A Minibinder on the Surface of Shikimate Dehydrogenase

The surface covered by the binder was made up of several loops and the start of a helix in the NADP-dependent enzyme shikimate dehydrogenase. It mixed hydrophobic side chains with basic ones and a glycine-rich stretch of backbone. All structures and outcomes described here came from a computational model and remain unverified by measurement.

Target sequence: MADGEVTASDPRRVLVGLVGRGIQASRTPAMHQAEGRAQGIAYIYRLLDADRMGDGTLRLDDILAFAGHFGFDGLNVTFPYKQEIIPLLDELSEAAEALGSVNTVVLRGGRRIGHNTDLWGFTESFRGGMAGAPRDSVLLLGAGGAGAAVAHAVLQLGVRQLLVGDIVPAKAAALAQRLGSLFGPDRVTAVSDFAAAAQQTDGIVNATPVGMAKLPGIPLDPALLRPECWVADIVYFPLETELLAAARQRGCRTLNGEGMAVHQAARAFELFTGIQPDVDRMKAAFATFGDKPVPERAGGGESRQAYENETGRKT

Starting binder, 69 residues: MREALEELFSSLGGKVSDEQKKAVIDMFFGDDPDDFDWDDVFDYLLGVMELSEEERQAFIQALYQLAQR

The two are predicted to dock like this:
Amino acid sequence: MADGEVTASDPRRVLVGLVGRGIQASRTPAMHQAEGRAQGIAYIYRLLDADRMGDGTLRLDDILAFAGHFGFDGLNVTFPYKQEIIPLLDELSEAAEALGSVNTVVLRGGRRIGHNTDLWGFTESFRGGMAGAPRDSVLLLGAGGAGAAVAHAVLQLGVRQLLVGDIVPAKAAALAQRLGSLFGPDRVTAVSDFAAAAQQTDGIVNATPVGMAKLPGIPLDPALLRPECWVADIVYFPLETELLAAARQRGCRTLNGEGMAVHQAARAFELFTGIQPDVDRMKAAFATFGDKPVPERAGGGESRQAYENETGRKT
Amino acid sequence: MREALEELFSSLGGKVSDEQKKAVIDMFFGDDPDDFDWDDVFDYLLGVMELSEEERQAFIQALYQLAQR
């Protein structure tokens, strides 16, 4: 025992990355590398920023081939590649196939296996934060990619009737039709009258970007929030969105987006490494990027909140 | 690139509010972290703008061209 493990004492090396555009401000590298360090792994998480590779003309299949040739263990995938990457993969997980979207690729044994960790991320967040919550009916706001993952998750969690709303009615209708084919037509319905739906559901989930720092606001009239209705928001910056603040003031049980953000990253870490991460430790690492007041241009403090990318104050 | 966004907004004939323009500009040029997938953010913004299908496709193509630069 001792001599074999002692002689193989070099730390395991893991090389992963994020491929996409507009990714320089991503918090994901720090969260993965902190957990890797805590696990004793030489864990490197690189940004494969298509905006900065060559003159911007590298194709996704070239980037993916590069990753394979140079020993990447996996990639997270974001805008604009989450659908485009699918024909380049050898297999899809059940979740990725059902969602038609990939945010995680495992590179192992010369094979490319696509996953989507958002479905699992919401499921685990809900289990941890909303134990015992009634779920006969739920209103979901947002039928985009994040909305589809959440819709899948709540139906798998046993929500008896999911009401899907979107400001573009055709998107809600398409999602409801697709999920009705998978779970049963009586399990999911597209709705256009959000106020009527909010009055009758046990819970409301915001899966729109409304309420994020770059797009402030509230996706539903707060007067519609009933104290017996729980409210979840998958937005995680700020952690307390206007929706969640209003819900708490009206006495609703709430769930913020931290859990989904952490659990989806934890799942990706596990897929890349085969090691179960410490979710509480990853949550602590995530909290350094949470919705904390930033001191107004006072000296000293803002460096921890500052972007420390390669150019510092440039760009 | 900012000029390309201004030309895009002008071509939409006032269908884009100042708040919507700011949101798009902040996605490309802002320093705040991205908290949501850009695909979902742009789909939401396009839905709020009530654009025709042709305007929507032109907007999407312009955004992808800007994202590649």

The binder met this surface through the loop before its third helix and through helices 3 and 4. Each variant was made from, and compared with, the best design so far, called the template.

With proline 33 to tyrosine and aspartate 37 to threonine, the binder was expected to bind far less tightly. In the template's loop, Pro33 had rested on target Phe237 and Asp37 had formed a salt bridge with target Lys82. The variant could not be placed reliably. Losing the charge pair may have contributed, but neither replacement was tested alone.

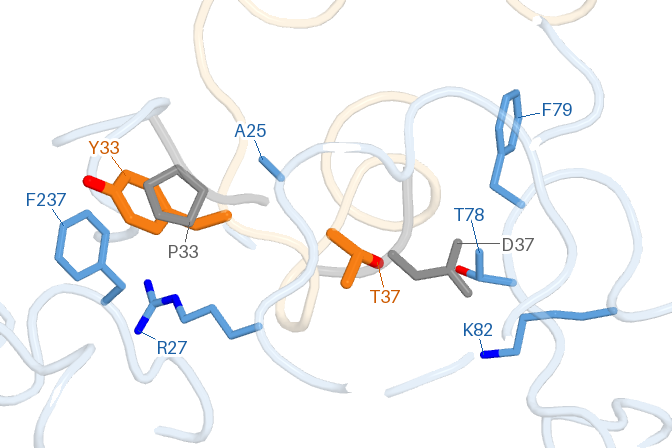
Proline 33 to tyrosine and aspartate 37 to threonine, overlaid on the earlier pose near target Phe237 and Lys82, with old side chains gray, new ones orange and target residues blue. These views use one predicted model apiece and draw its polar contacts as dashes; the text counts only contacts that most of the models share.

When aspartate 35 to glycine was applied, predicted binding strengthened. The loop aspartate had lain against target Met212, Tyr236 and Phe237, whereas glycine formed a backbone-to-backbone hydrogen bond with Tyr236. Removing a charge from these largely nonpolar surroundings, and freeing the backbone, probably let the loop settle better. This variant became the template.

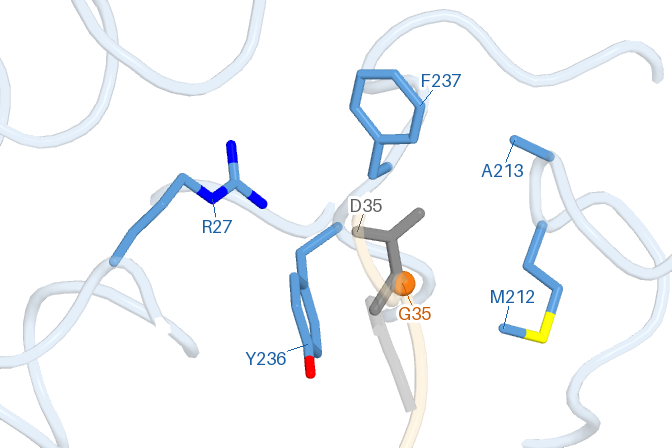
Aspartate 35 to glycine, with target Met212, Tyr236 and Phe237.

The variant with phenylalanine 36 to leucine and alanine 67 to valine was modelled as binding more weakly than the template. Phe36, in the loop, had occupied a pocket of target Ala146, Ala207, Thr208, Pro209, Met212, Ile234 and Val235, of which leucine reached only Pro209 and Ile234. Val67, in helix 4, leaned on target Arg21, which alanine had only grazed. An underfilled pocket was a plausible cause, although the pairing left this open.

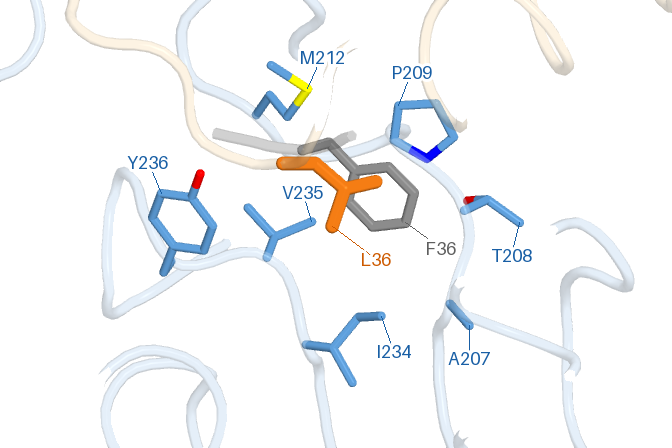
Phenylalanine 36 to leucine, with target Thr208, Pro209, Met212, Ile234 and Val235.

Carrying proline 33 to glutamate and glutamine 68 to proline, the binder formed a stronger predicted interaction. Glu33 kept the contact with target Phe237 and also reached target Arg27, a suitable neighbour for an acid. Position 68, in helix 4, was peripheral both before and after. The binder also shifted on the target, so the gain could not be assigned to one replacement, and both were carried forward.

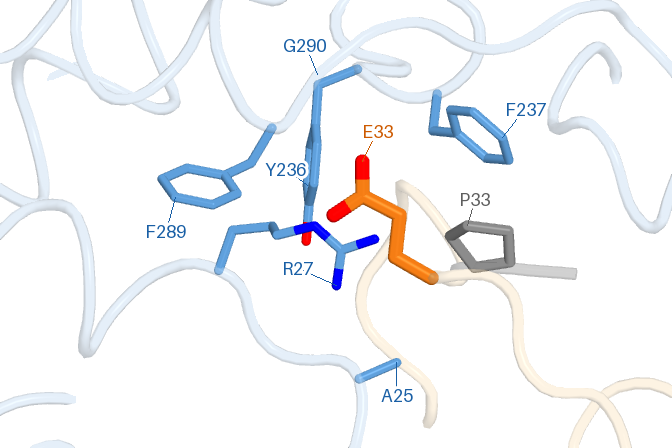
Proline 33 to glutamate, with target Arg27 and Phe237.

Carrying phenylalanine 36 to valine, the design was probably a far weaker binder than the template. Valine touched target Pro209, Met212 and Val235 but lost Ala207, Thr208 and Ile234, and the binder moved. This single replacement suggested that a short, branched side chain could not fill the space occupied by the ring.

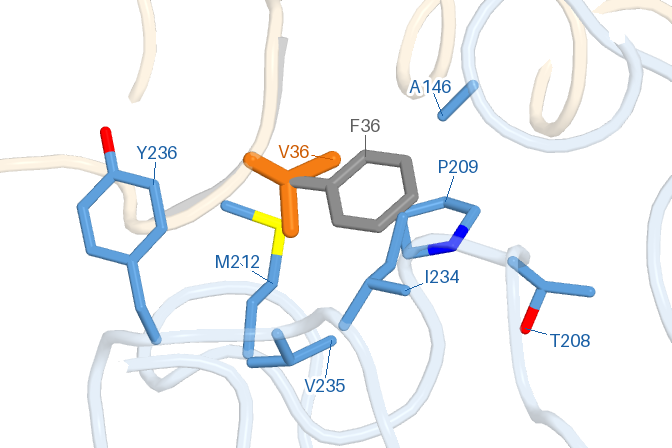
Phenylalanine 36 to valine, with target Thr208, Pro209, Ile234 and Val235.

In silico, phenylalanine 29 to leucine together with phenylalanine 42 to tyrosine lowered affinity. Position 29, in helix 2, had no lasting target contact in either form, and Tyr42, in helix 3, met target Phe79 as phenylalanine had. These contacts did not explain the loss, although the binder shifted and its Trp38 left target Gly22.

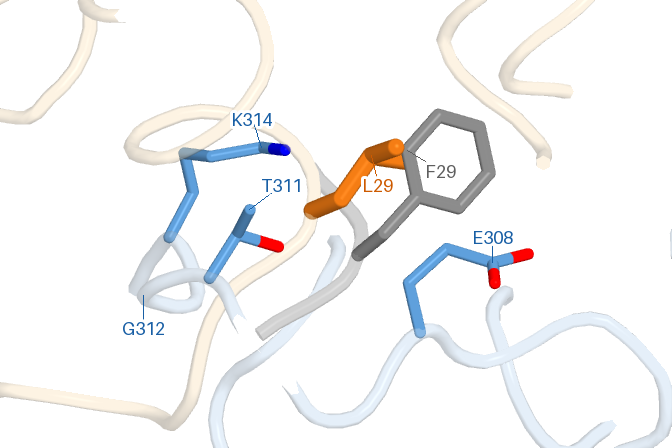
Phenylalanine 29 to leucine, with the old binder overlaid on the new pose near target Glu308, Thr311 and Lys314.

With aspartate 34 to tyrosine and phenylalanine 36 to valine, much weaker binding was expected. At loop position 34, a salt bridge with target Lys214 gave way to simple packing against it, while Val36 reached only target Pro209 and Val235. Since valine alone had caused a large predicted loss, the tyrosine was not necessarily at fault.

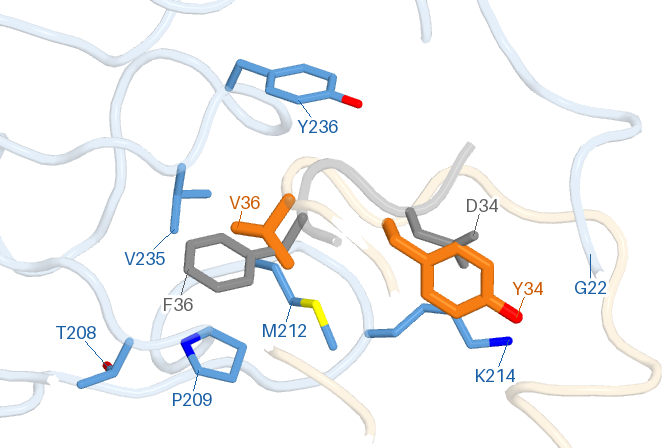
Aspartate 34 to tyrosine and phenylalanine 36 to valine, with target Lys214, Pro209 and Val235.

When glutamate 33 to aspartate, aspartate 39 to glutamate, aspartate 40 to glutamate and phenylalanine 42 to proline were applied together, predicted binding weakened greatly, and no reliable placement emerged. In the template, Glu33 had touched target Arg27 and Phe237, while Asp39 and Phe42 lay on target Phe79. Asp40 had hydrogen-bonded to the backbone of target Gly145 and Ala146, at the start of a helix, where free amide groups suit a carboxylate. A longer acid might have fitted poorly there, and proline might have distorted binder helix 3, but the effects were inseparable.

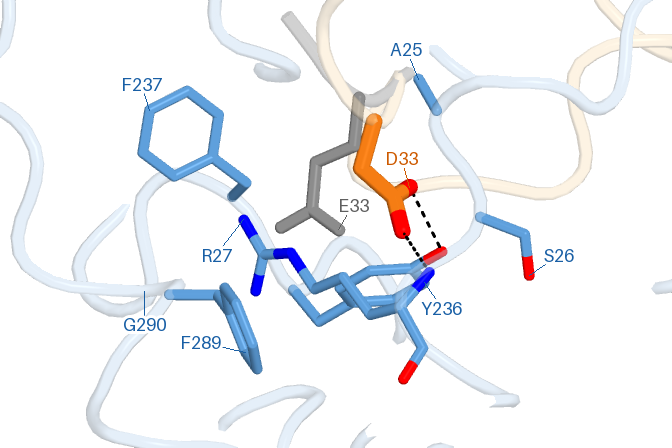
Glutamate 33 to aspartate, with target Arg27 and Phe237.

The variant combining aspartate 32 to asparagine, aspartate 34 to tyrosine, tryptophan 38 to glutamine and proline 68 to arginine was modelled as binding more tightly. Where Pro68 had only brushed the target, Arg68 formed a salt bridge with target Glu84 and a hydrogen bond to the backbone of target Pro80. Gln38, in helix 3, kept tryptophan's contact with target Phe79 but not with Gly22. In the loop, positions 32 and 34 gave up salt bridges with target Lys292 and Lys214, respectively. The arginine was an attractive explanation, though an untested one, and the binder had also shifted. All four replacements entered the template.

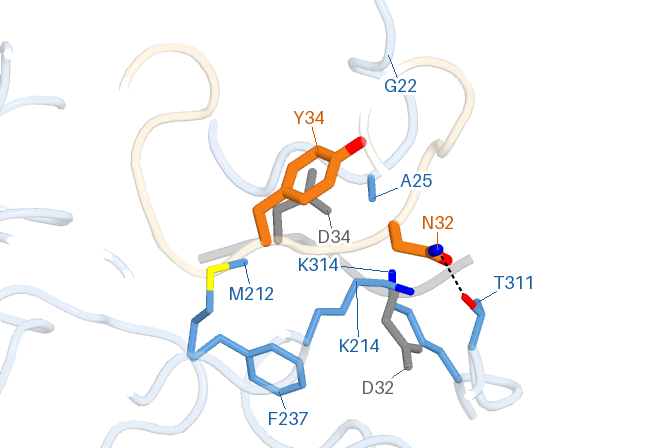
Aspartate 32 to asparagine and aspartate 34 to tyrosine, with target Gly22, Met212, Lys214 and Phe237.

Carrying glutamate 33 to phenylalanine and glutamine 38 to tryptophan, the binder formed a far weaker predicted interaction. Phe33 still met target Phe237 but could not keep the salt bridge that Glu33 had by then formed with target Arg27. Trp38, like glutamine, lay on target Phe79, while the binder moved and its Ala67 lost target Phe79 and Pro80. Either the lost charge or the added bulk could have been responsible.

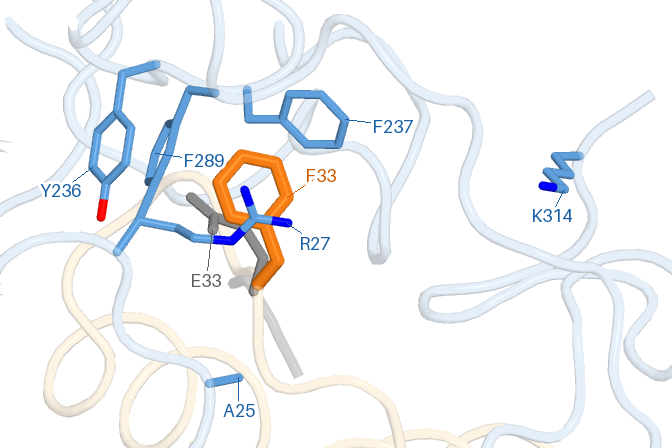
Glutamate 33 to phenylalanine, with target Arg27 and Phe237.

Carrying isoleucine 60 to arginine, the design was probably a stronger binder, and it became the template. Neither residue at this helix 4 position held a persistent contact with the target, and the salt bridge from binder Glu33 to target Arg27 disappeared. The contacts therefore did not account for the gain.

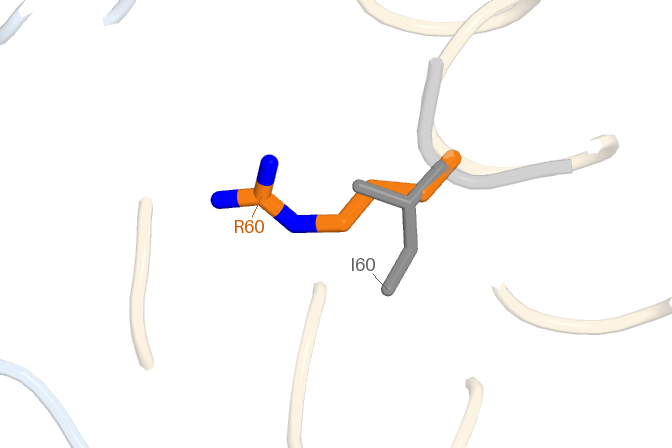
Isoleucine 60 to arginine, with no target residue near enough to be drawn.

In silico, phenylalanine 42 to methionine left affinity about the same, and the template was retained. Methionine lay against target Phe79 as the ring had, suggesting that a flexible hydrophobic side chain could serve here.

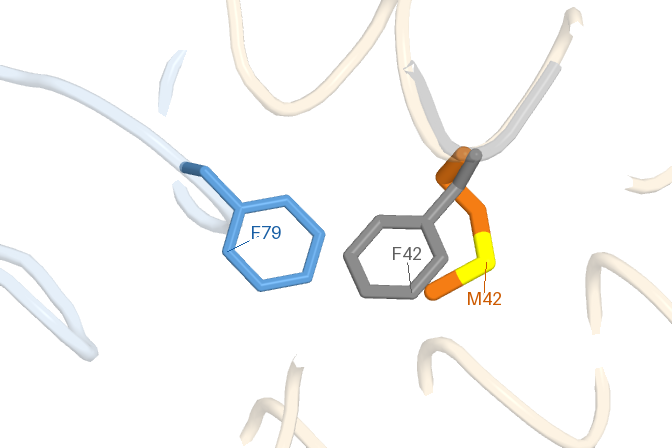
Phenylalanine 42 to methionine, with target Phe79.

With glutamine 20 to tyrosine, the binder was expected to bind less tightly. This helix 2 position stayed out of regular contact with the target in both forms. Binder Phe36 lost target Ala146 while Glu33 regained its salt bridge, which left the result without a clear explanation.

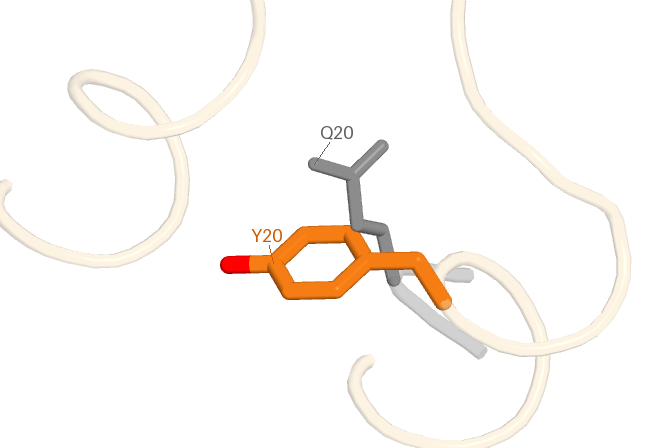
Glutamine 20 to tyrosine, with no target residue near enough to be drawn.

When asparagine 32 to isoleucine was applied, predicted binding remained essentially unchanged, and the replacement was not kept. The template's backbone hydrogen bond from Asn32 to target Gly22 gave way to packing against target Lys214, apparently a fair exchange.

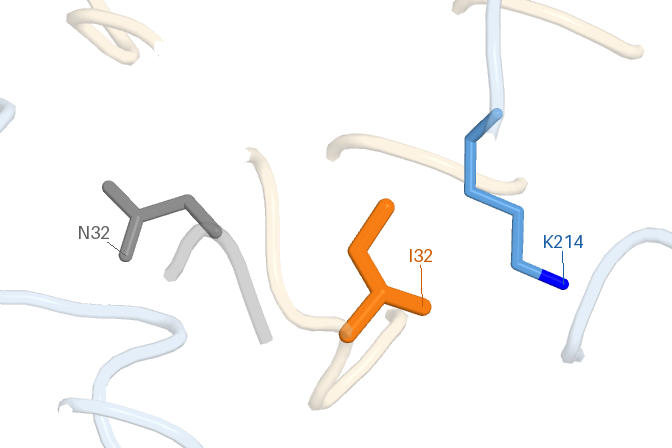
Asparagine 32 to isoleucine, with the old binder overlaid on the new pose near target Lys214.

The best design overall was the template established by isoleucine 60 to arginine. It differed from the start by Asn32, Glu33, Tyr34, Gly35, Gln38, Arg60 and Arg68, and was predicted to bind far better, through a confidently modelled interface.

Final sequence: MREALEELFSSLGGKVSDEQKKAVIDMFFGDNEYGFDQDDVFDYLLGVMELSEEERQAFRQALYQLARR

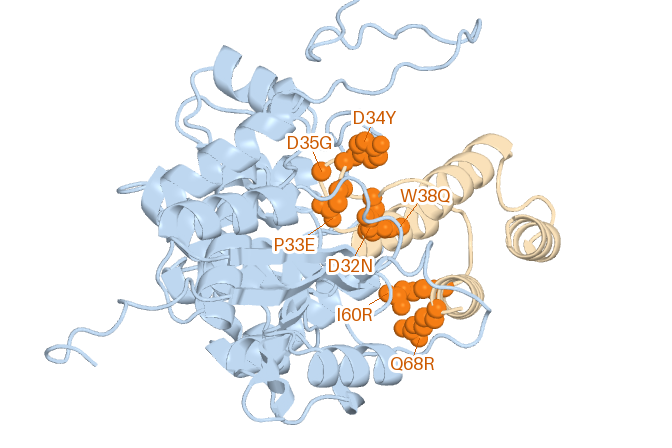
The whole final complex, with the target pale blue, the binder pale orange and side chains differing from the start as orange spheres.

The predictions favored a large aromatic residue at binder position 36, filling the pocket around target Pro209, Ile234 and Val235, with glycine at 35 to bond with the backbone of target Tyr236. The favored design also placed Asp37 and Asp39 against target Lys82, Asp40 against the backbone of target Gly145 and Ala146, and Arg68 against target Glu84, although none was tested in isolation. Binder Val41 and Tyr44, never varied, covered the patch around target Pro209, while Tyr64 and either phenylalanine or methionine at 42 covered target Phe79. Position 32 tolerated a polar or a hydrophobic side chain, and arginine at 60 and glutamine at 20 were preferred for reasons the contacts did not reveal. The predictions argued most clearly against shrinking Phe36 and, less certainly, against aromatic residues at 33, removal of the charge at 37 and proline within helix 3.